# Fitting a helical minibinder to the sheet of NapD

The exposed face of a β-sheet poses a mixed chemical problem. Nonpolar side chains lie among hydroxyls and charges, and along the edge are backbone groups that normally bond to water. A binder has to cover the greasy parts while compensating the polar groups it buries. Here the sheet belongs to the chaperone NapD from Dyella, and the binder is a 68-residue helical miniprotein.

Target sequence: MSDVHAPRPGAPARDEHHISSLVVLHRPEATDALKAFVDHRPALDIAVQGDCRCVMVCETDSQRAVMDHIDALEALPGVINVSLIYHHVEPRAVMDDVMETGATPRGTDA

Starting binder: SEFLRRARLRIYNIVKSAREYGGDLSDEQLFKLIRPIMDKSARQMGVRPLSDATLRKFFEEAKRRVSQ

Backbone model:
Amino acid sequence: MSDVHAPRPGAPARDEHHISSLVVLHRPEATDALKAFVDHRPALDIAVQGDCRCVMVCETDSQRAVMDHIDALEALPGVINVSLIYHHVEPRAVMDDVMETGATPRGTDA
Amino acid sequence: SEFLRRARLRIYNIVKSAREYGGDLSDEQLFKLIRPIMDKSARQMGVRPLSDATLRKFFEEAKRRVSQ
Repeated sequence: MSDVHAPRPGAPARDEHHISSLVVLHRPEATDALKAFVDHRPALDIAVQGDCRCVMVCETDSQRAVMDHIDALEALPGVINVSLIYHHVEPRAVMDDVMETGATPRGTDA
Repeated sequence: SEFLRRARLRIYNIVKSAREYGGDLSDEQLFKLIRPIMDKSARQMGVRPLSDATLRKFFEEAKRRVSQ
């Protein structure tokens, strides 16, 4: 597809590791909808749930994915606004999760 | 390992965000909130959940880093 002569060694495949936190201001009646929303999205978790405020954490492969989650949250009935309060980006290791065996010989058993 | 490093980063983010924006939670309340989040993360990656001992170790590490 693209440049096969000089792939960038060690460069992230277009995926970056985005670690984000959100504060969601909402009406109390939206709490169940927020929980259901998060339950269906692997990238999101509710870290702290208050009456009208929810701190969420988000881990995605791109900035666009973070913004898409924010847009979808803001569209839920009873959500007042969503603020991105923390955003950290790291290069993604390509092979690590599949081949993690070296330091913990018994760690691969479930 | 990359899984363990990512787990440390995720726990750090949760502790930092909860302390800054989540009101006054005790350490035990916060630890109880972190447990299911990390269990979900492990399940999605197809690995065993962190033991309580490892999760506590990473939680204490995160608290120290947030205090700096």

None of these binders has been made or assayed; all structures and effects on binding are predictions.

The binder's first helix lies across the sheet, a loop follows, and its second helix runs by the sheet's edge. Each variant is compared with the reference, the best design up to that point. Mutations are always in the binder, and target residues are marked as NapD's or the target's.

## The second helix and the loop before it

What does I37→R do in the second helix?

Prediction: It is computed to be neutral. Arginine keeps isoleucine's contacts with NapD's D45 and A47, adding a salt bridge to that aspartate and a hydrogen bond to the target's I46 backbone. However, the binder shifts and its N13 loses a hydrogen bond, so gains and losses may cancel. The starting design remains the reference.

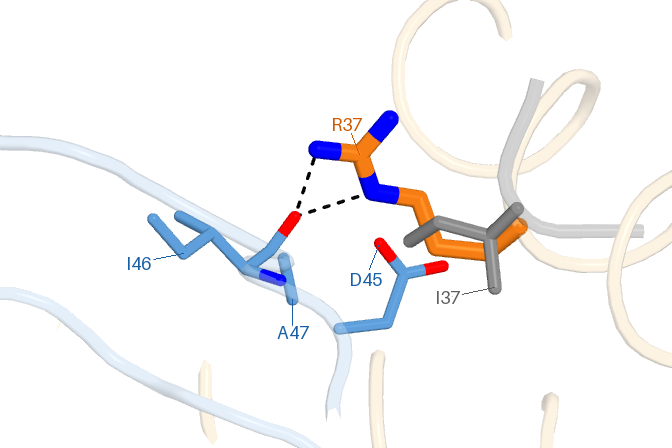
I37→R, with the old side chain in gray, the new one in orange, and target residues D45, I46 and A47 in blue. Here and below, any dashes link polar atoms that lie close in one sampled model; the text goes by what most predictions agree on, which may be fewer bonds.

How does K40→S fare, one turn further along?

Prediction: This mutation is computed to be strongly unfavorable. Lysine bonds to the backbone of NapD's V38, R41 and L44, rests against its P42 and pairs with its D45. The serine variant cannot be placed reliably, plausibly because a short, uncharged side chain cannot maintain that network.

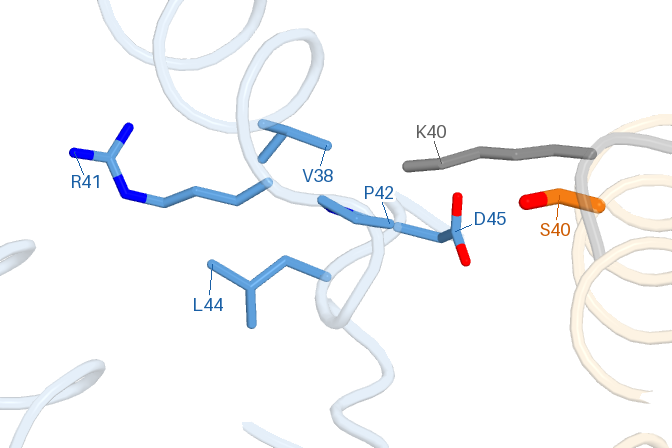
K40→S with target residues V38, R41, P42, L44 and D45.

What about Q44→V, later in the same helix?

Prediction: The computed effect is negligible. Glutamine touches NapD's P42 and bonds to its backbone. Valine, in a shifted pose, keeps only the packing, which suggests that the hydrogen bond adds little.

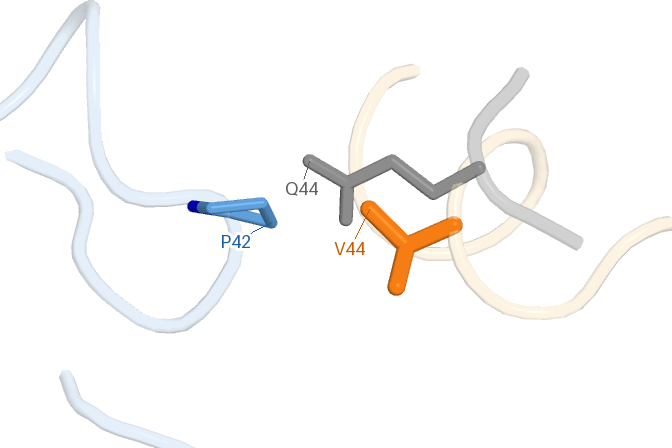
Q44→V beside target residue P42.

What follows from G22→A in the loop?

Prediction: The added methyl group is computed to be highly unfavorable. Glycine only grazes NapD's V48 and V55, yet alanine leaves no dependable model of the complex. Such slight contacts do not explain the loss; the loop may need a backbone conformation that glycine adopts most easily.

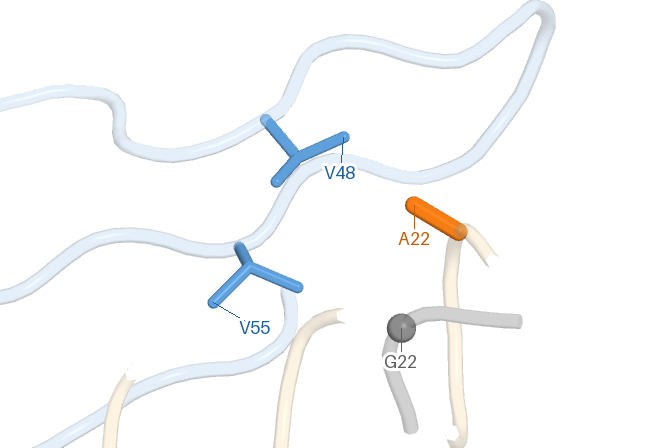
G22→A near target residues V48 and V55.

Back in the second helix, how does Q44→L compare?

Prediction: It comes out level with the reference. Like valine, leucine lies against NapD's P42 without the hydrogen bond. The binder moves and its N13 leaves the target's I19, at no apparent net cost.

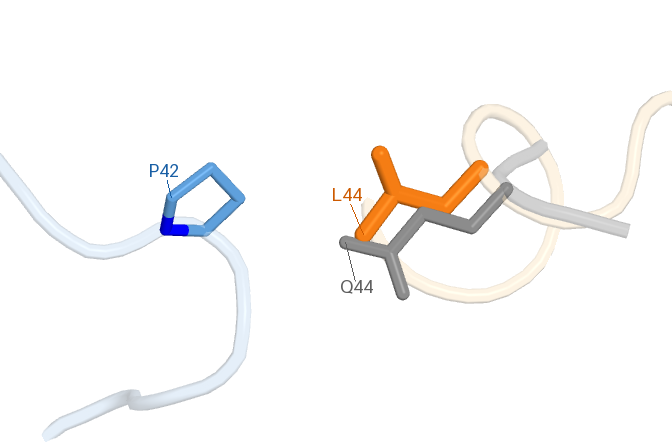
Q44→L beside target residue P42.

## The face of the sheet and its edge

What happens with N13→G, midway along the first helix?

Prediction: The mutation is computed to be favorable, and this variant becomes the reference. Asparagine touches NapD's I19 and Y86 and bonds to its S21 and the backbone of its S20. Glycine retains only a bond to that S21, made through its own backbone. As the pose adjusts, binder R6 and Y12 reach the target's I19 and Y86 respectively, while binder K40 and Q44 stop packing against the target's P42. A polar amide may be a poor match for this partly nonpolar patch.

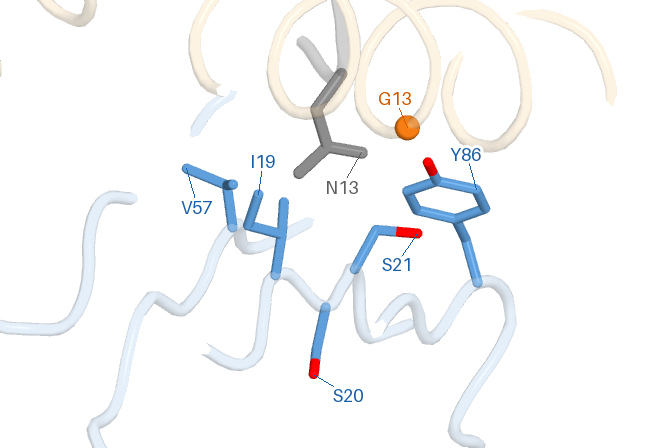
N13→G with target residues I19, S20, S21, V57 and Y86.

And S17→N, on the next turn?

Prediction: It is computed to be very unfavorable. Serine bonds to NapD's S21 while tucked against its V55 and I85. No trustworthy pose emerges with asparagine, which is probably too bulky for the gap between helix and sheet.

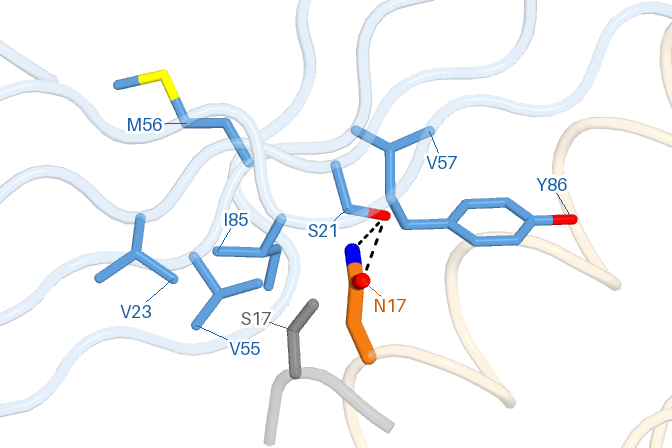
S17→N among target residues including S21, V55 and I85.

What does K40→V do to the second helix's fit?

Prediction: Valine is computed to be sharply unfavorable. In this reference, lysine lies against NapD's D45 and forms a salt bridge with it, whereas the variant's placement is uncertain. Serine and valine both lack lysine's reach and charge, a likely common cause.

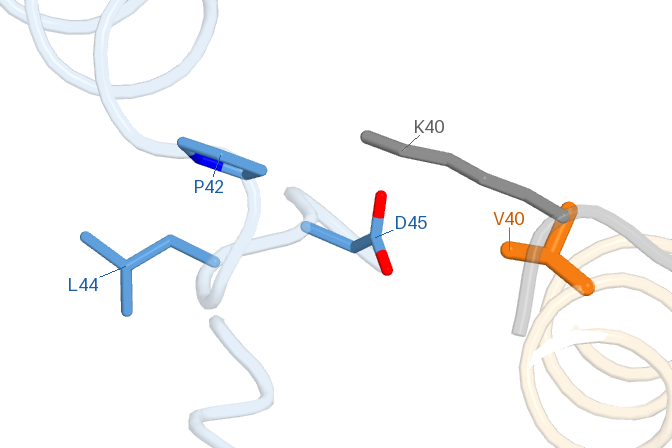
K40→V with target residues P42, L44 and D45.

How does the first helix respond to G13→Y?

Prediction: Tyrosine is computed to be strongly favorable and is carried forward. In place of glycine's backbone bond to NapD's S21, it nestles against the target's I19, Y86 and H88 and hydrogen-bonds to that histidine. The pose shifts again: binder R6 and Y12 give up their recent contacts, binder E20 bonds to the target's Y86, and binder K40 moves its packing from the target's D45 to P42. Since tyrosine fits, asparagine's drawback seems to be chemistry or shape rather than size. An aromatic ring can cover the nonpolar surface while its hydroxyl serves a polar neighbor.

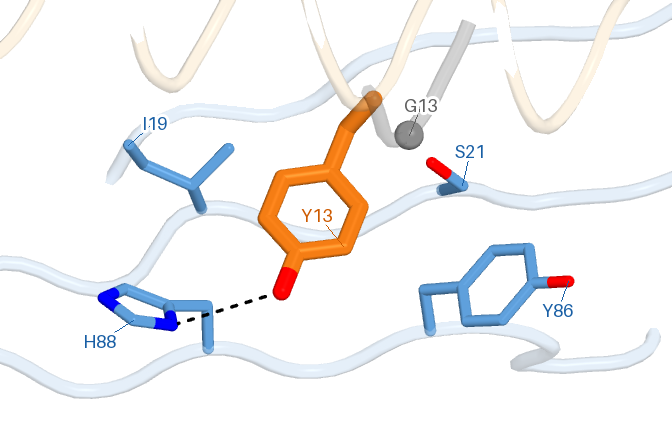
G13→Y with target residues I19, S21, Y86 and H88.

What is the effect of L33→N in the second helix?

Prediction: This change is computed to be favorable, so it joins Y13 in the reference. Leucine makes only glancing contact with NapD's A47 and V48, whereas asparagine bonds to the backbone of that alanine. The gain probably comes from exchanging an underused nonpolar group for a partner to the strand's backbone.

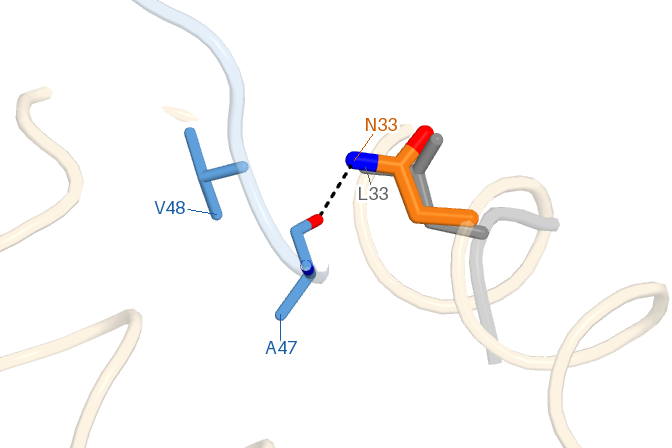
L33→N beside target residues A47 and V48.

Where does S17→A, in the first helix, rank?

Prediction: Alanine is computed to be neutral, and serine stays. The hydrogen bond to NapD's S21 disappears, but alanine touches the target's Y86 and the backbone of binder Y13 bonds to the same target serine. Taken with the asparagine variant, this suggests that smallness matters more than the hydroxyl.

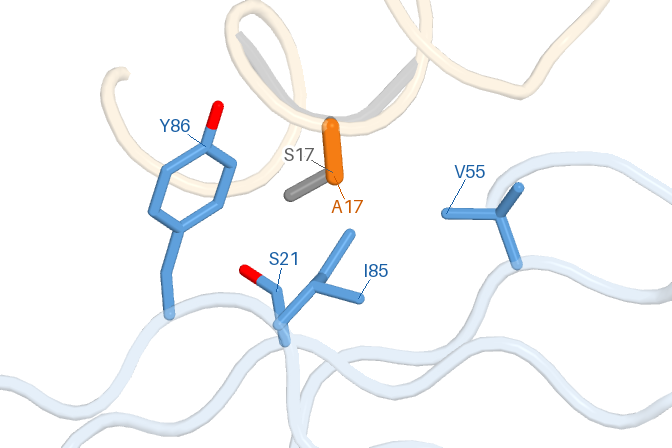
S17→A with target residues S21, V55, I85 and Y86.

## Where the first helix meets the loop

What does L25→I change in the loop?

Prediction: The computed outcome is essentially unchanged. Both isomers rest on NapD's V48, so either branching pattern appears to serve, although binder I37 loses touch with the target's A47.

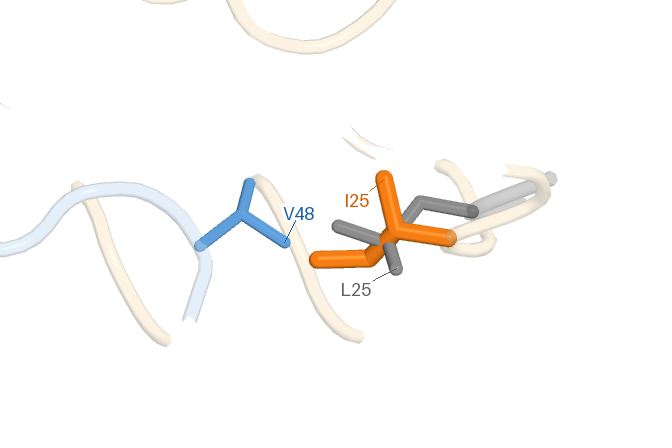
L25→I beside target residue V48.

How does Y21→G fare at the end of the first helix?

Prediction: Removing the ring is computed to be unfavorable. Tyrosine covers NapD's V23 and I85, while glycine instead makes a backbone hydrogen bond to the target's R53. That bond apparently cannot repay the lost nonpolar packing, and glycine may also loosen the helix.

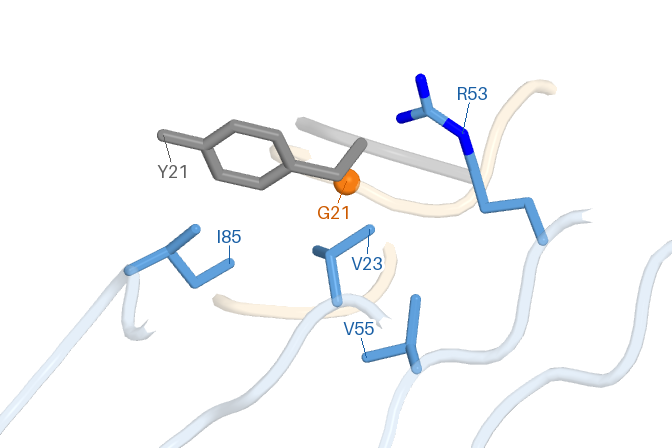
Y21→G with target residues V23, R53, V55 and I85.

What of G22→L, next door in the loop?

Prediction: Leucine is computed to be unfavorable. It packs against NapD's V48, R53 and V55, where glycine scarcely reaches the surface, so added contact alone is not enough. Both alanine and leucine fall behind their references, consistent with a loop shape that depends on glycine.

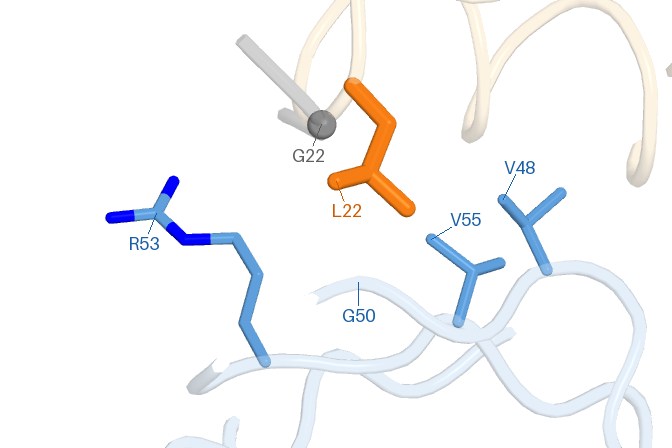
G22→L with target residues V48, G50, R53 and V55.

## Along the two helices

What results from R6→L, early in the first helix?

Prediction: The swap is computed to be neutral. Arginine touches and hydrogen-bonds to NapD's H17 and pairs with its E59; leucine keeps only the packing on the histidine. Competition from water may make those polar links worth little.

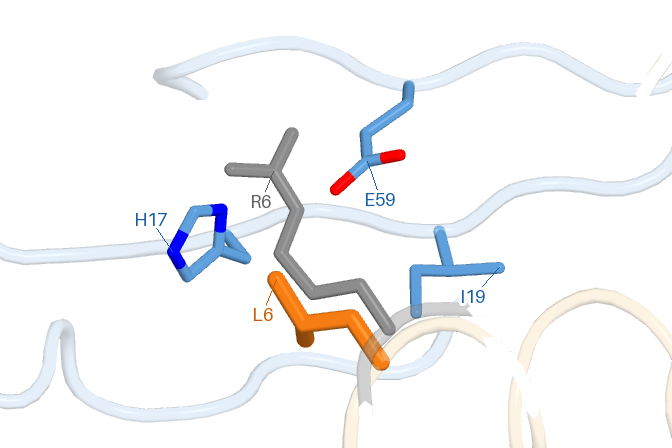
R6→L with target residues H17, I19 and E59.

And L9→K, a turn later?

Prediction: No appreciable change is computed. Leucine contacts NapD's I19 and H88, and lysine keeps just the first. Its long hydrocarbon stem can presumably stand in for leucine while the charge stays solvated.

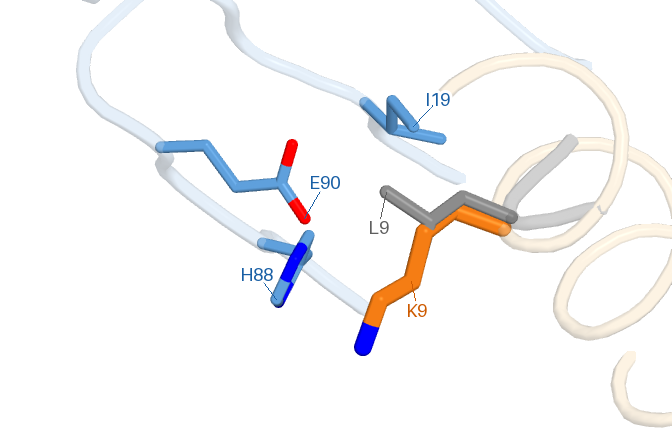
L9→K with target residues I19, H88 and E90.

How does the second helix take Q44→H?

Prediction: Histidine is computed to be neither favorable nor unfavorable. It lies against NapD's P42 without glutamine's hydrogen bond, while binder K40 gains bonds to the backbone of the target's V38 and R41. Valine, leucine and histidine together point to a tolerant position.

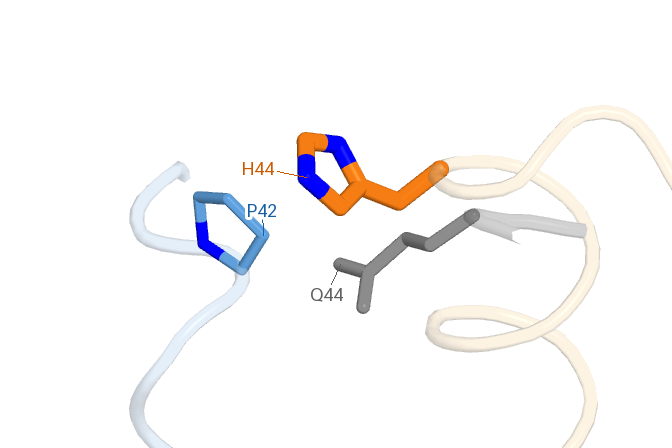
Q44→H beside target residue P42.

What does the charge reversal E20→K do, late in the first helix?

Prediction: Its computed effect is neutral. Glutamate packs against NapD's Y86 and bonds to it, whereas lysine hardly meets the ring, and binder I37 also slips off the target's A47. The contacts do not show why these losses cost so little.

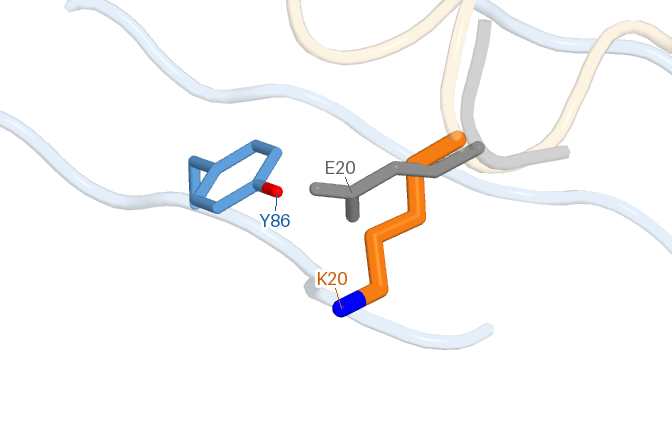
E20→K beside target residue Y86.

## The whole interface

The best design in the series carries N13→Y/L33→N, a combination computed to be strongly favorable relative to the start, and its interface is modelled with confidence.

Final binder: SEFLRRARLRIYYIVKSAREYGGDLSDEQLFKNIRPIMDKSARQMGVRPLSDATLRKFFEEAKRRVSQ

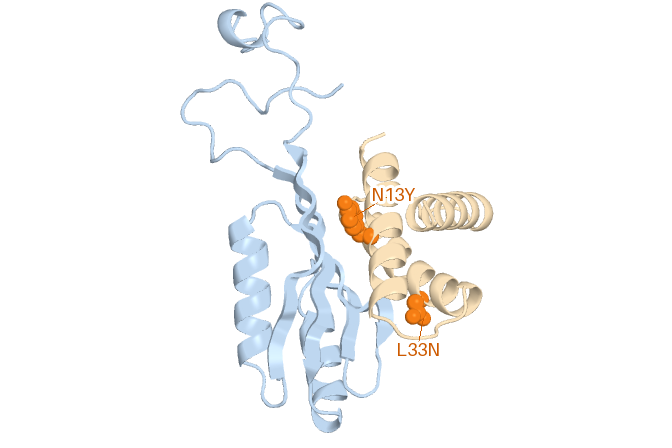
The final complex, with NapD in pale blue, the binder in pale orange and the side chains that differ from the start as orange spheres.

On the face of the sheet, the predictions favor aromatic cover: tyrosine at binder position 13 against NapD's I19, Y86 and H88, and tyrosine at 21 over its V23 and I85. Between them, position 17 does best with a small residue, serine or alanine. Along the edge they favor polar partners for the target's backbone: asparagine at 33 for NapD's A47, and lysine at 40, which also pairs with its D45. The loop is best served by glycine at 22.

Binder positions 6, 9, 20, 25, 37 and 44 accept the substitutions tried without predicted gain, even when a salt bridge comes or goes. The changes to avoid, according to the predictions, are enlarging residue 17, stripping the ring from 21, adding a side chain at 22, and replacing the lysine at 40 with something short and uncharged.